# Fitting a minibinder to an FAD/NAD(P)-binding domain-containing protein

The surface this binder covers is a patch of largely hydrophobic strands, bordered by loops and an acidic tail. It belongs to an FAD/NAD(P)-binding domain-containing protein from Actinomycetota. The 93-residue minibinder meets it mainly through an opening loop and two helices.

Target sequence: MFRTLPFPFDGHRFPDALGAVVQRTVLDGTEPAREVVHFSDGSWAIGDGVSDPNLPGAAVATHIWHAIAQNSSIAGLAQMPPGSLARRPGPGEPWQVTALAEDDD

Starting binder: PRRFRYLKLMVELFQFLAEYLPSEDDFEELMENQDEIMEELMREIRERVGAGEGYNYDIDLDEEEIRLYVRIFRRGREIARFSVDLRDYLLYQ

Co-folded model of the target and the binder:
Amino acid sequence: MFRTLPFPFDGHRFPDALGAVVQRTVLDGTEPAREVVHFSDGSWAIGDGVSDPNLPGAAVATHIWHAIAQNSSIAGLAQMPPGSLARRPGPGEPWQVTALAEDDD
Amino acid sequence: PRRFRYLKLMVELFQFLAEYLPSEDDFEELMENQDEIMEELMREIRERVGAGEGYNYDIDLDEEEIRLYVRIFRRGREIARFSVDLRDYLLYQ
């Protein structure tokens, strides 16, 4: 089920029921996840960092664990506060967390 | 600058549906039709703002009619509004 759950998460882990909007290229495995967004309202989104996420059909509302299954390092971002953006250049690279720009939140 | 607008609309919509829709079956059916729902939403928005930029939206759900209300703002001022009958996506109620 697609849900927003209280933060900080129990056990500092993403809950199984947590909903997220995930770019289709990440879900189908054609691109690695390169962006993880924790919006100020508590919602989460995950993108490939290279394709335009604003194209119709670019993303799917689903559970975050689908993205984590293919990009396991996302699990380490479970304590990333609201209003934050994590980016990495590619798989195997560390996530760099910054404040989410006001226009993007 | 507005890199995540579409993703934000999607999370707001489906969080609203998950929280306020009284039927879990209806929620799951709408989730199965999310591509069509988002296509209609984006088409309706494009008709009102064209190729324009610098707009935001506000959404609300009428739980009795299962109807989504969308208001479009530019610089804090409402410039358009429309609604979507989500029952159109609940084929076998």
């Amino acid at each position: 089920m697609f849900r927003t759950l209280p933060f900080p998460f129990d056990g500092h882990r993403f809950p199984d029921a947590l909903g997220a909007v995930v770019q289709r290229t990440v879900l189908d495995g054609t691109e690695p996840a390169r962006e993880v967004v924790h919006f100020s309202d508590g919602s989460w989104a995950i993108g490939d960092g290279v394709s335009d996420p604003n194209l119709p059909g670019a993303a799917v509302a689903t559970h975050i664990w689908h993205a984590i299954a293919q990009n396991s390092s996302i699990a380490g971002l479970a304590q990333m506060p609201p209003g934050s953006l994590a980016r990495r250049p590619g798989p195997g690279e560390p996530w760099q967390v910054t404040a989410l720009a006001e226009d993007d939140d | 600058p507005r890199r995540f607008r579409y993703l934000k609309l999607m999370v707001e919509l489906f969080q609203f549906l998950a929280e306020y829709l009284p039927s879990e079956d209806d929620f799951e059916e709408l989730m199965e039709n999310q591509d069509e729902i988002m296509e209609e939403l984006m088409r309706e928005i494009r008709e009102r703002v064209g190729a324009g930029e610098g707009y935001n939206y506000d959404i609300d759900l009428d739980e009795e009619e299962i109807r989504l209300y969308v208001r479009i703002f530019r610089r804090g001022r409402e410039i358009a509004r429309f609604s979507v009958d989500l029952r159109d996506y609940l084929l076998y109620q």

All structures and effects on binding here are computed predictions, not measurements. Each round mutates the running best, and mutated positions always belong to the binder.

## The opening loop and the helices

Problem: Do P to T at position 1, F to E at 4, V to L at 11 and D to M at 35 cost any predicted binding?

Solution: Yes, a great deal, and the variant cannot be placed reliably. Beforehand, binder F4 lies against target V37, F39, L85 and L100, and binder D35 pairs with target R24. Putting charge on that greasy patch may hurt, though the mutations are not separated.

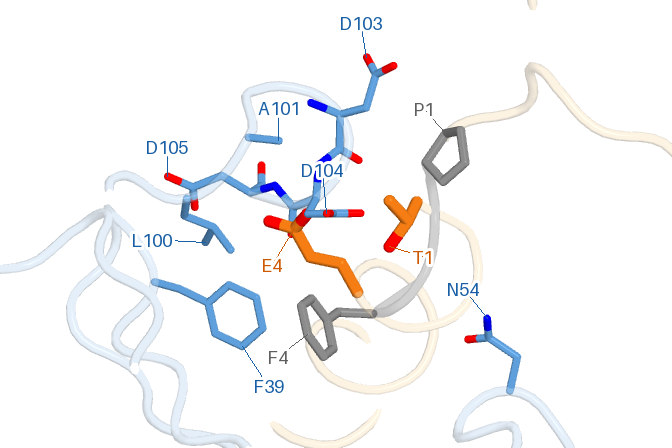
F to E at 4 and P to T at 1, overlaid on the earlier pose near target F39, L100 and D104, with old side chains gray, new ones orange and target residues blue. The close-ups each come from a single predicted structure, whose polar contacts are dashed; the text goes by what most predictions agree on, which may be fewer bonds.

Problem: Do Y to F at position 6, D to E at 25, F to Y at 27 and Y to F at 55 give better predicted affinity than the running best has?

Solution: Yes, and all are carried forward. Position 6 keeps target N54 but releases P56 and G57. Binder Y27 adds contact with target M1 and a hydrogen bond to the target's F2 backbone, while 25 and 55 make no lasting contact. No single mutation can take the credit.

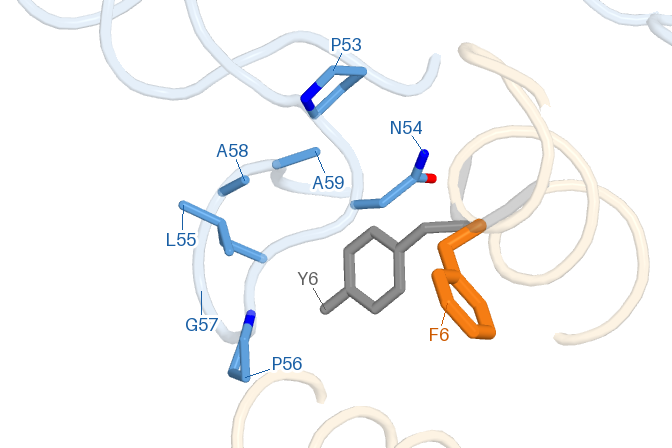
Y to F at 6, beside target N54, P56 and G57.

Problem: Would Q to M at position 34, D to Q at 35, M to V at 42 and R to V at 46 make the binder better?

Solution: Probably not; it looks far worse, with no dependable pose. The original residues tie helix 2 to target A61, R24, P56 and N54, respectively, so the mutations may loosen that whole edge.

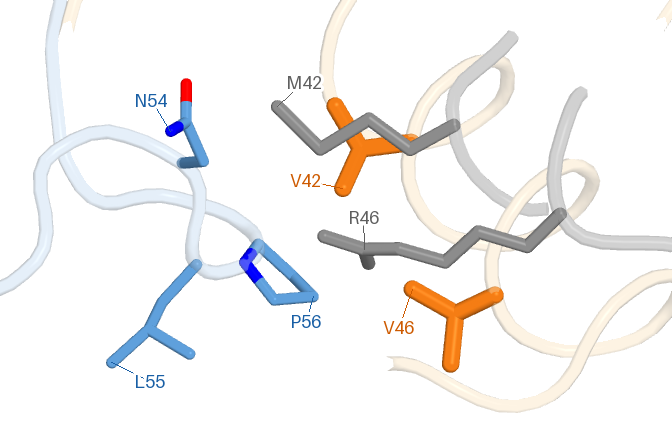
M to V at 42 and R to V at 46, near target N54, L55 and P56.

Problem: With F to Y at position 4, K to H at 8, D to G at 35 and R to H at 46, is modelled binding stronger or weaker?

Solution: Much weaker, by prediction. Binder Y4 hydrogen-bonds to target E35 but leaves L85 and L100. The other positions give up salt bridges to target D105 and R24 and a hydrogen bond to N54. Glycine may also destabilize the helix.

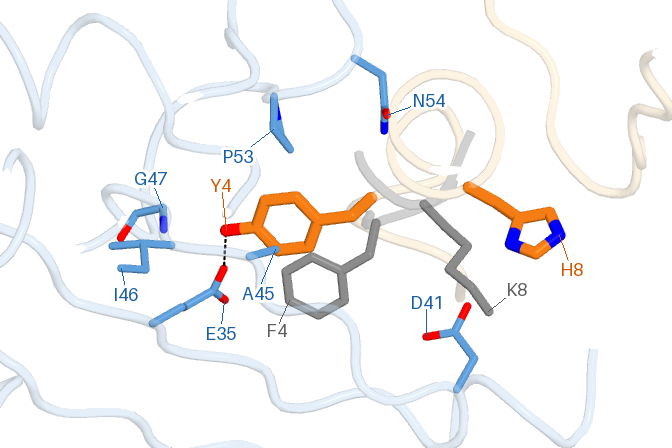
F to Y at 4 and K to H at 8, with target E35 and D41.

Problem: Which way do you predict affinity shifts with E to D at position 25, M to A at 42, E to Q at 44 and G to S at 54?

Solution: Downward; a large drop is expected. Of these, only binder M42 touches the target steadily, at L55 and P56, and alanine scarcely reaches P56. Binder R46 also loses its bond to target N54, suggesting that this loop needs support from helix 2.

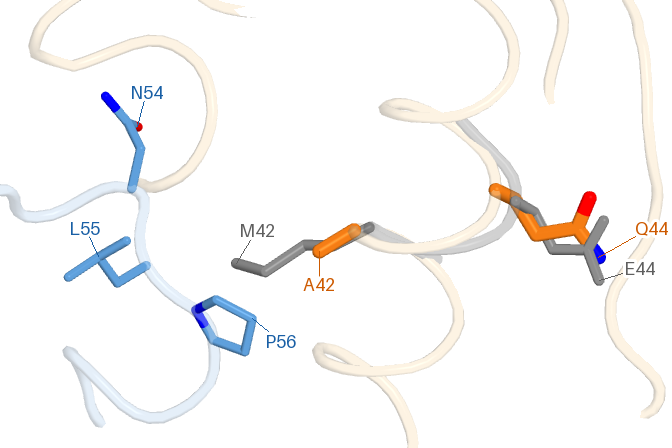
M to A at 42 and E to Q at 44, with target L55 and P56.

## Over the target's strands

Problem: Is F to I at position 4 predicted to improve on the running best?

Solution: No, it is a large step backward, leaving no trustworthy pose. Isoleucine is hydrophobic too, so the target patch around V37, F39 and L85 seems to need phenylalanine's flat shape or reach.

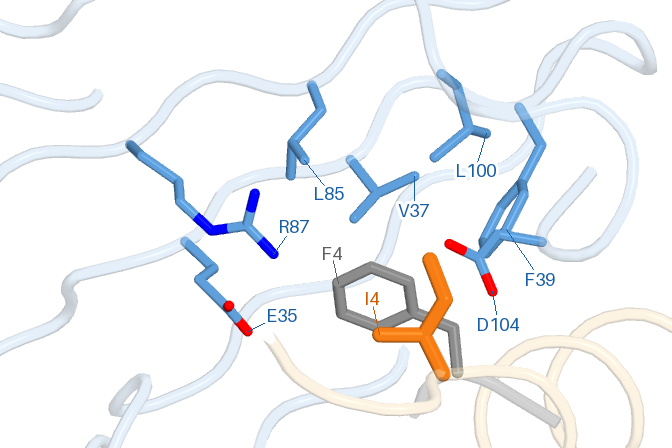
F to I at 4, among target V37, F39, L85 and L100.

Problem: Does L to M at position 7 cost any predicted binding?

Solution: No, predicted binding improves, and the mutation is kept. Methionine retains leucine's contacts with target V21, A45 and P53 and adds A59. Its longer, flexible chain plausibly fits this nonpolar hollow better.

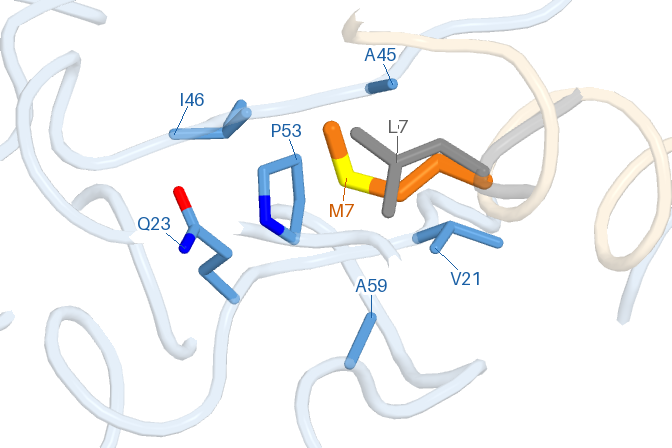
L to M at 7, among target V21, A45, P53 and A59.

Problem: Does F to R at position 4 give better computed affinity?

Solution: No, computed affinity is poorer. Arginine forms a salt bridge with target E35, but abandons F39, L85 and L100 and sits near the positive R87. The new charge pair apparently cannot repay the lost packing.

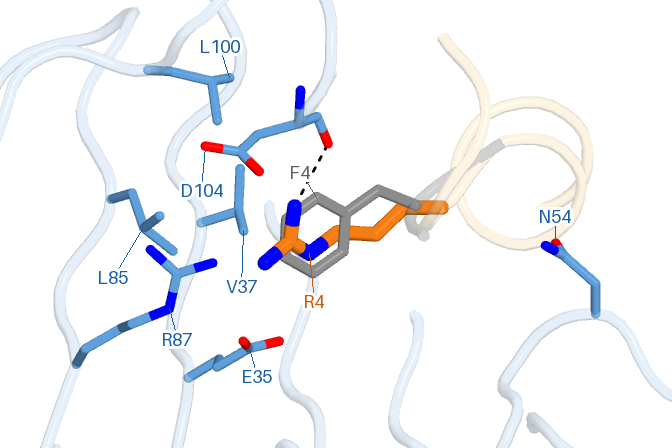
F to R at 4, near target E35, V37 and R87.

## Helix 1 and the surrounding loops

Problem: Would R to Q at position 5, F to E at 6, V to L at 11 and M to E at 31 make the binder better?

Solution: Probably not; it looks worse. Binder L11 touches more of the target and E6 still holds target N54. However, position 5 loses its salt bridge to target D103, and 31 only grazes target F2 and A61. Adding negative charge against an acidic target may also hurt.

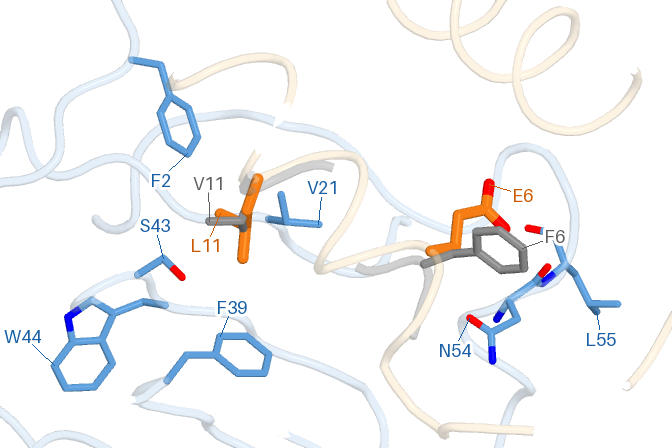
V to L at 11 and F to E at 6, with target V21, F39 and N54.

Problem: With R to A at position 3, R to K at 5, Q to Y at 15 and R to H at 46, is modelled binding stronger or weaker?

Solution: Far weaker in the model. Alanine forfeits binder R3's salt bridges to target E35 and D48, while 5 and 46 lose their links to target D103 and N54. Binder Y15 gains a hydrogen bond to target G19, apparently too little to compensate.

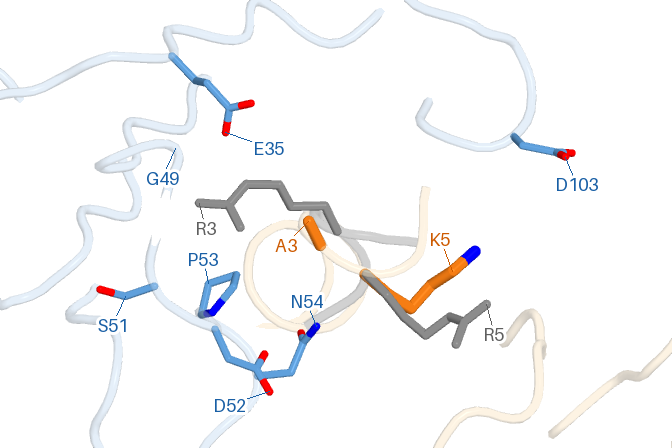
R to A at 3 and R to K at 5, near target E35, P53 and D103.

Problem: Which way do you predict affinity shifts with R to S at position 2, M to Q at 10, Q to R at 15 and D to R at 88?

Solution: Upward; predicted affinity rises, and this becomes the running best. Binder R15 keeps target F2 and adds a salt bridge to D41 and a hydrogen bond to T4. Binder Q10 trades some packing for a bond to the target's A59 backbone, the S2 backbone bonds to target D104, and 88 stays clear. Arginine's long stem and charged tip seem suited to the mixed surface at 15, but its share is not isolated.

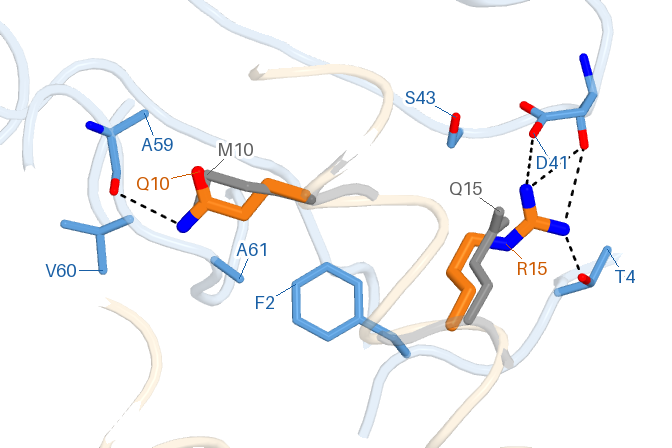
Q to R at 15 and M to Q at 10, with target F2, T4, D41 and A59.

Problem: Are F to Y at position 6, V to I at 11, F to R at 55 and N to S at 56 a predicted improvement?

Solution: No, a large step backward. Positions 6 and 11 keep their partners, 55 loses its backbone bond to target D104, and 56 shifts its bonds along the tail. Binder F4 also slips off target L85 and L100, which may matter, though the cause is unclear.

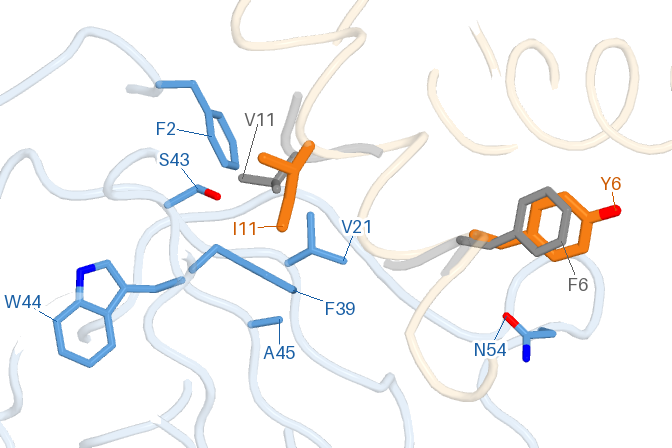
V to I at 11 and F to Y at 6, near target V21, F39 and N54.

## The acidic rim and its neighbors

Problem: Does E to H at position 12 cost any predicted binding?

Solution: No cost; predicted binding holds about level, and the running best keeps E12. Histidine removes a negative charge near target D41 but finds no stable partner, suggesting that the repulsion matters little.

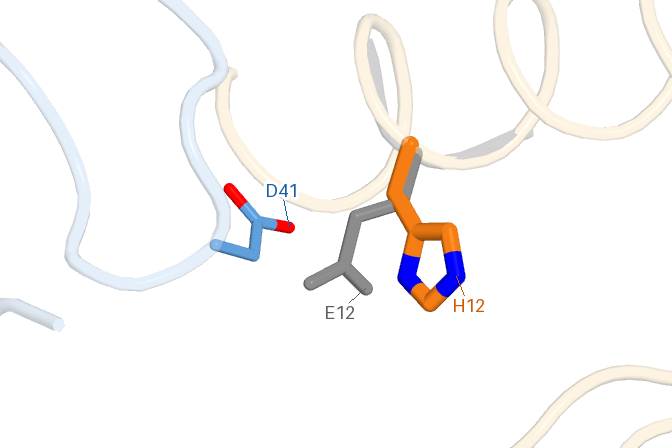
E to H at 12, with target D41.

Problem: Does R to L at position 3 give better computed affinity?

Solution: No, computed affinity is far poorer. Arginine pairs with target E35 and D48, bonds to the S51 backbone and rests against G49 and P53. Leucine merely brushes the surface. This lone mutation suggests that arginine's polar network is central to the interface.

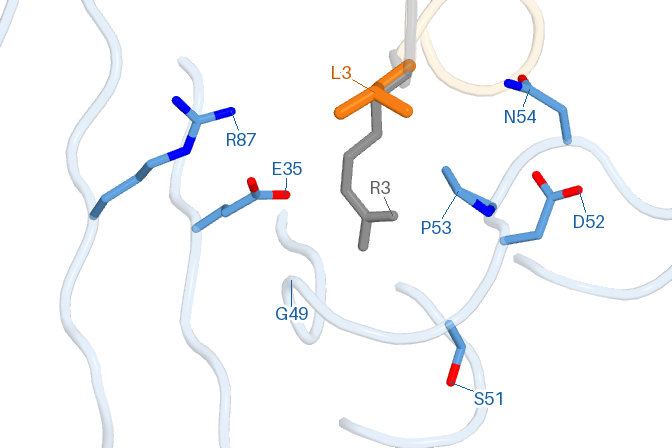
R to L at 3, near target E35, S51 and P53.

Problem: Would R to K at position 3, F to L at 4, F to Y at 14 and D to N at 35 make the binder better?

Solution: Probably not; it looks far worse. Lysine keeps the charge at 3 yet loses the salt bridges, leucine leaves the hydrophobic patch, and asparagine cannot form the charge pair with target R24. New hydrogen bonds from binder Y14 to the target's backbone do not rescue these seemingly conservative mutations.

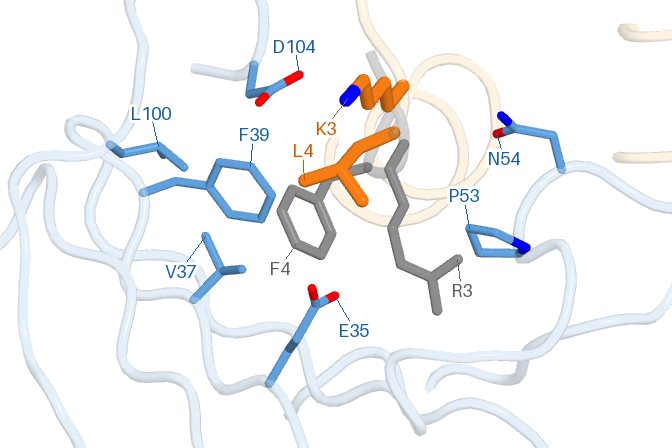
R to K at 3 and F to L at 4, with target E35, F39 and N54.

Problem: With F to Y at position 4, M to Y at 7, V to I at 11 and R to F at 15, is modelled binding stronger or weaker?

Solution: Much weaker, as modelled. Binder Y7 adds a hydrogen bond to target Q23, but 4 loses target E35 and L85, and 11 loses target F2. Position 15 swaps its bonds with target D41 and T4 for packing. The added bulk may unsettle the fit.

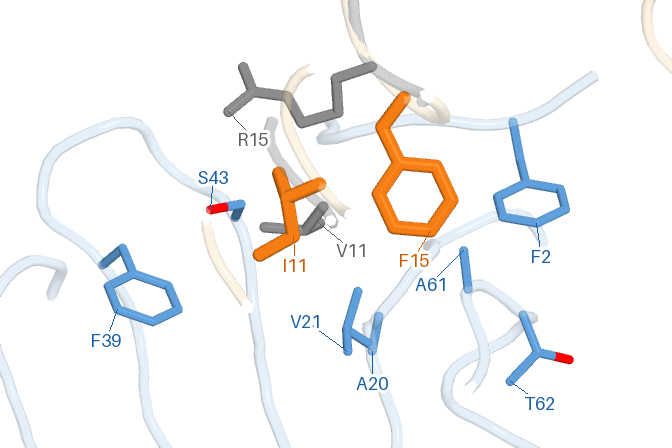
R to F at 15 and V to I at 11, near target F2, V21 and A61.

Problem: Which way do you predict affinity shifts with N to E at position 56?

Solution: Neither; expected affinity is about unchanged, so N56 stays. Glutamate loses asparagine's hydrogen bonds to target D103 and D105, suggesting that these contacts with a possibly mobile tail contribute little.

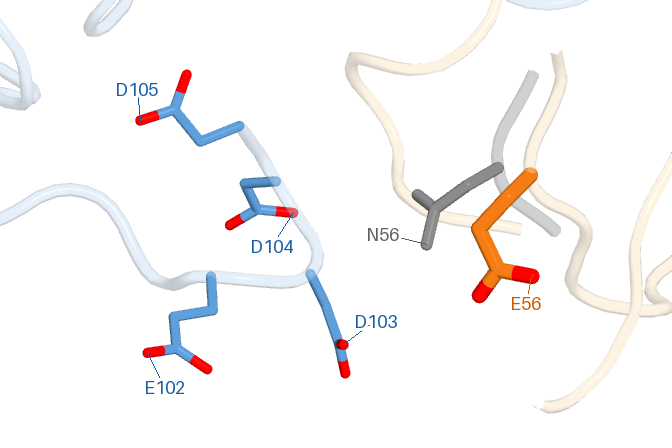
N to E at 56, beside target D103, D104 and D105.

## The whole interface

The overall best design comes from round 11, includes the mutations of rounds 2 and 7, and is predicted to bind far better than the start.

Final binder: PSRFRFMKLQVELFRFLAEYLPSEEDYEELMENQDEIMEELMREIRERVGAGEGFNYDIDLDEEEIRLYVRIFRRGREIARFSVDLRRYLLYQ

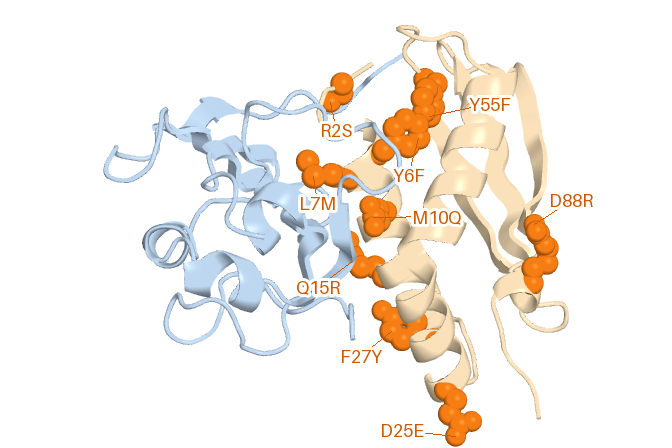
The final complex, with the target pale blue, the binder pale orange and side chains that differ from the start as orange spheres.

The predictions favor arginine at binder position 3, facing target E35 and D48, and phenylalanine at 4, against target V37, F39, L85 and L100. Every variant replacing either fares worse, including single mutations. At 7, they prefer methionine to leucine.

With less certainty, because these positions change only in groups, they favor arginine at 15 beside target D41, glutamine at 10, a compact valine at 11, aspartate at 35 for target R24, and methionine at 42 against target L55 and P56. Positions 12 and 56 tolerate the mutations tried.

The predictions argue against stripping helix 2 of its contacts, and against assuming that similar side chains can stand in at 3 and 4. Above all, they favor keeping that arginine and phenylalanine seated, with new contacts added around them.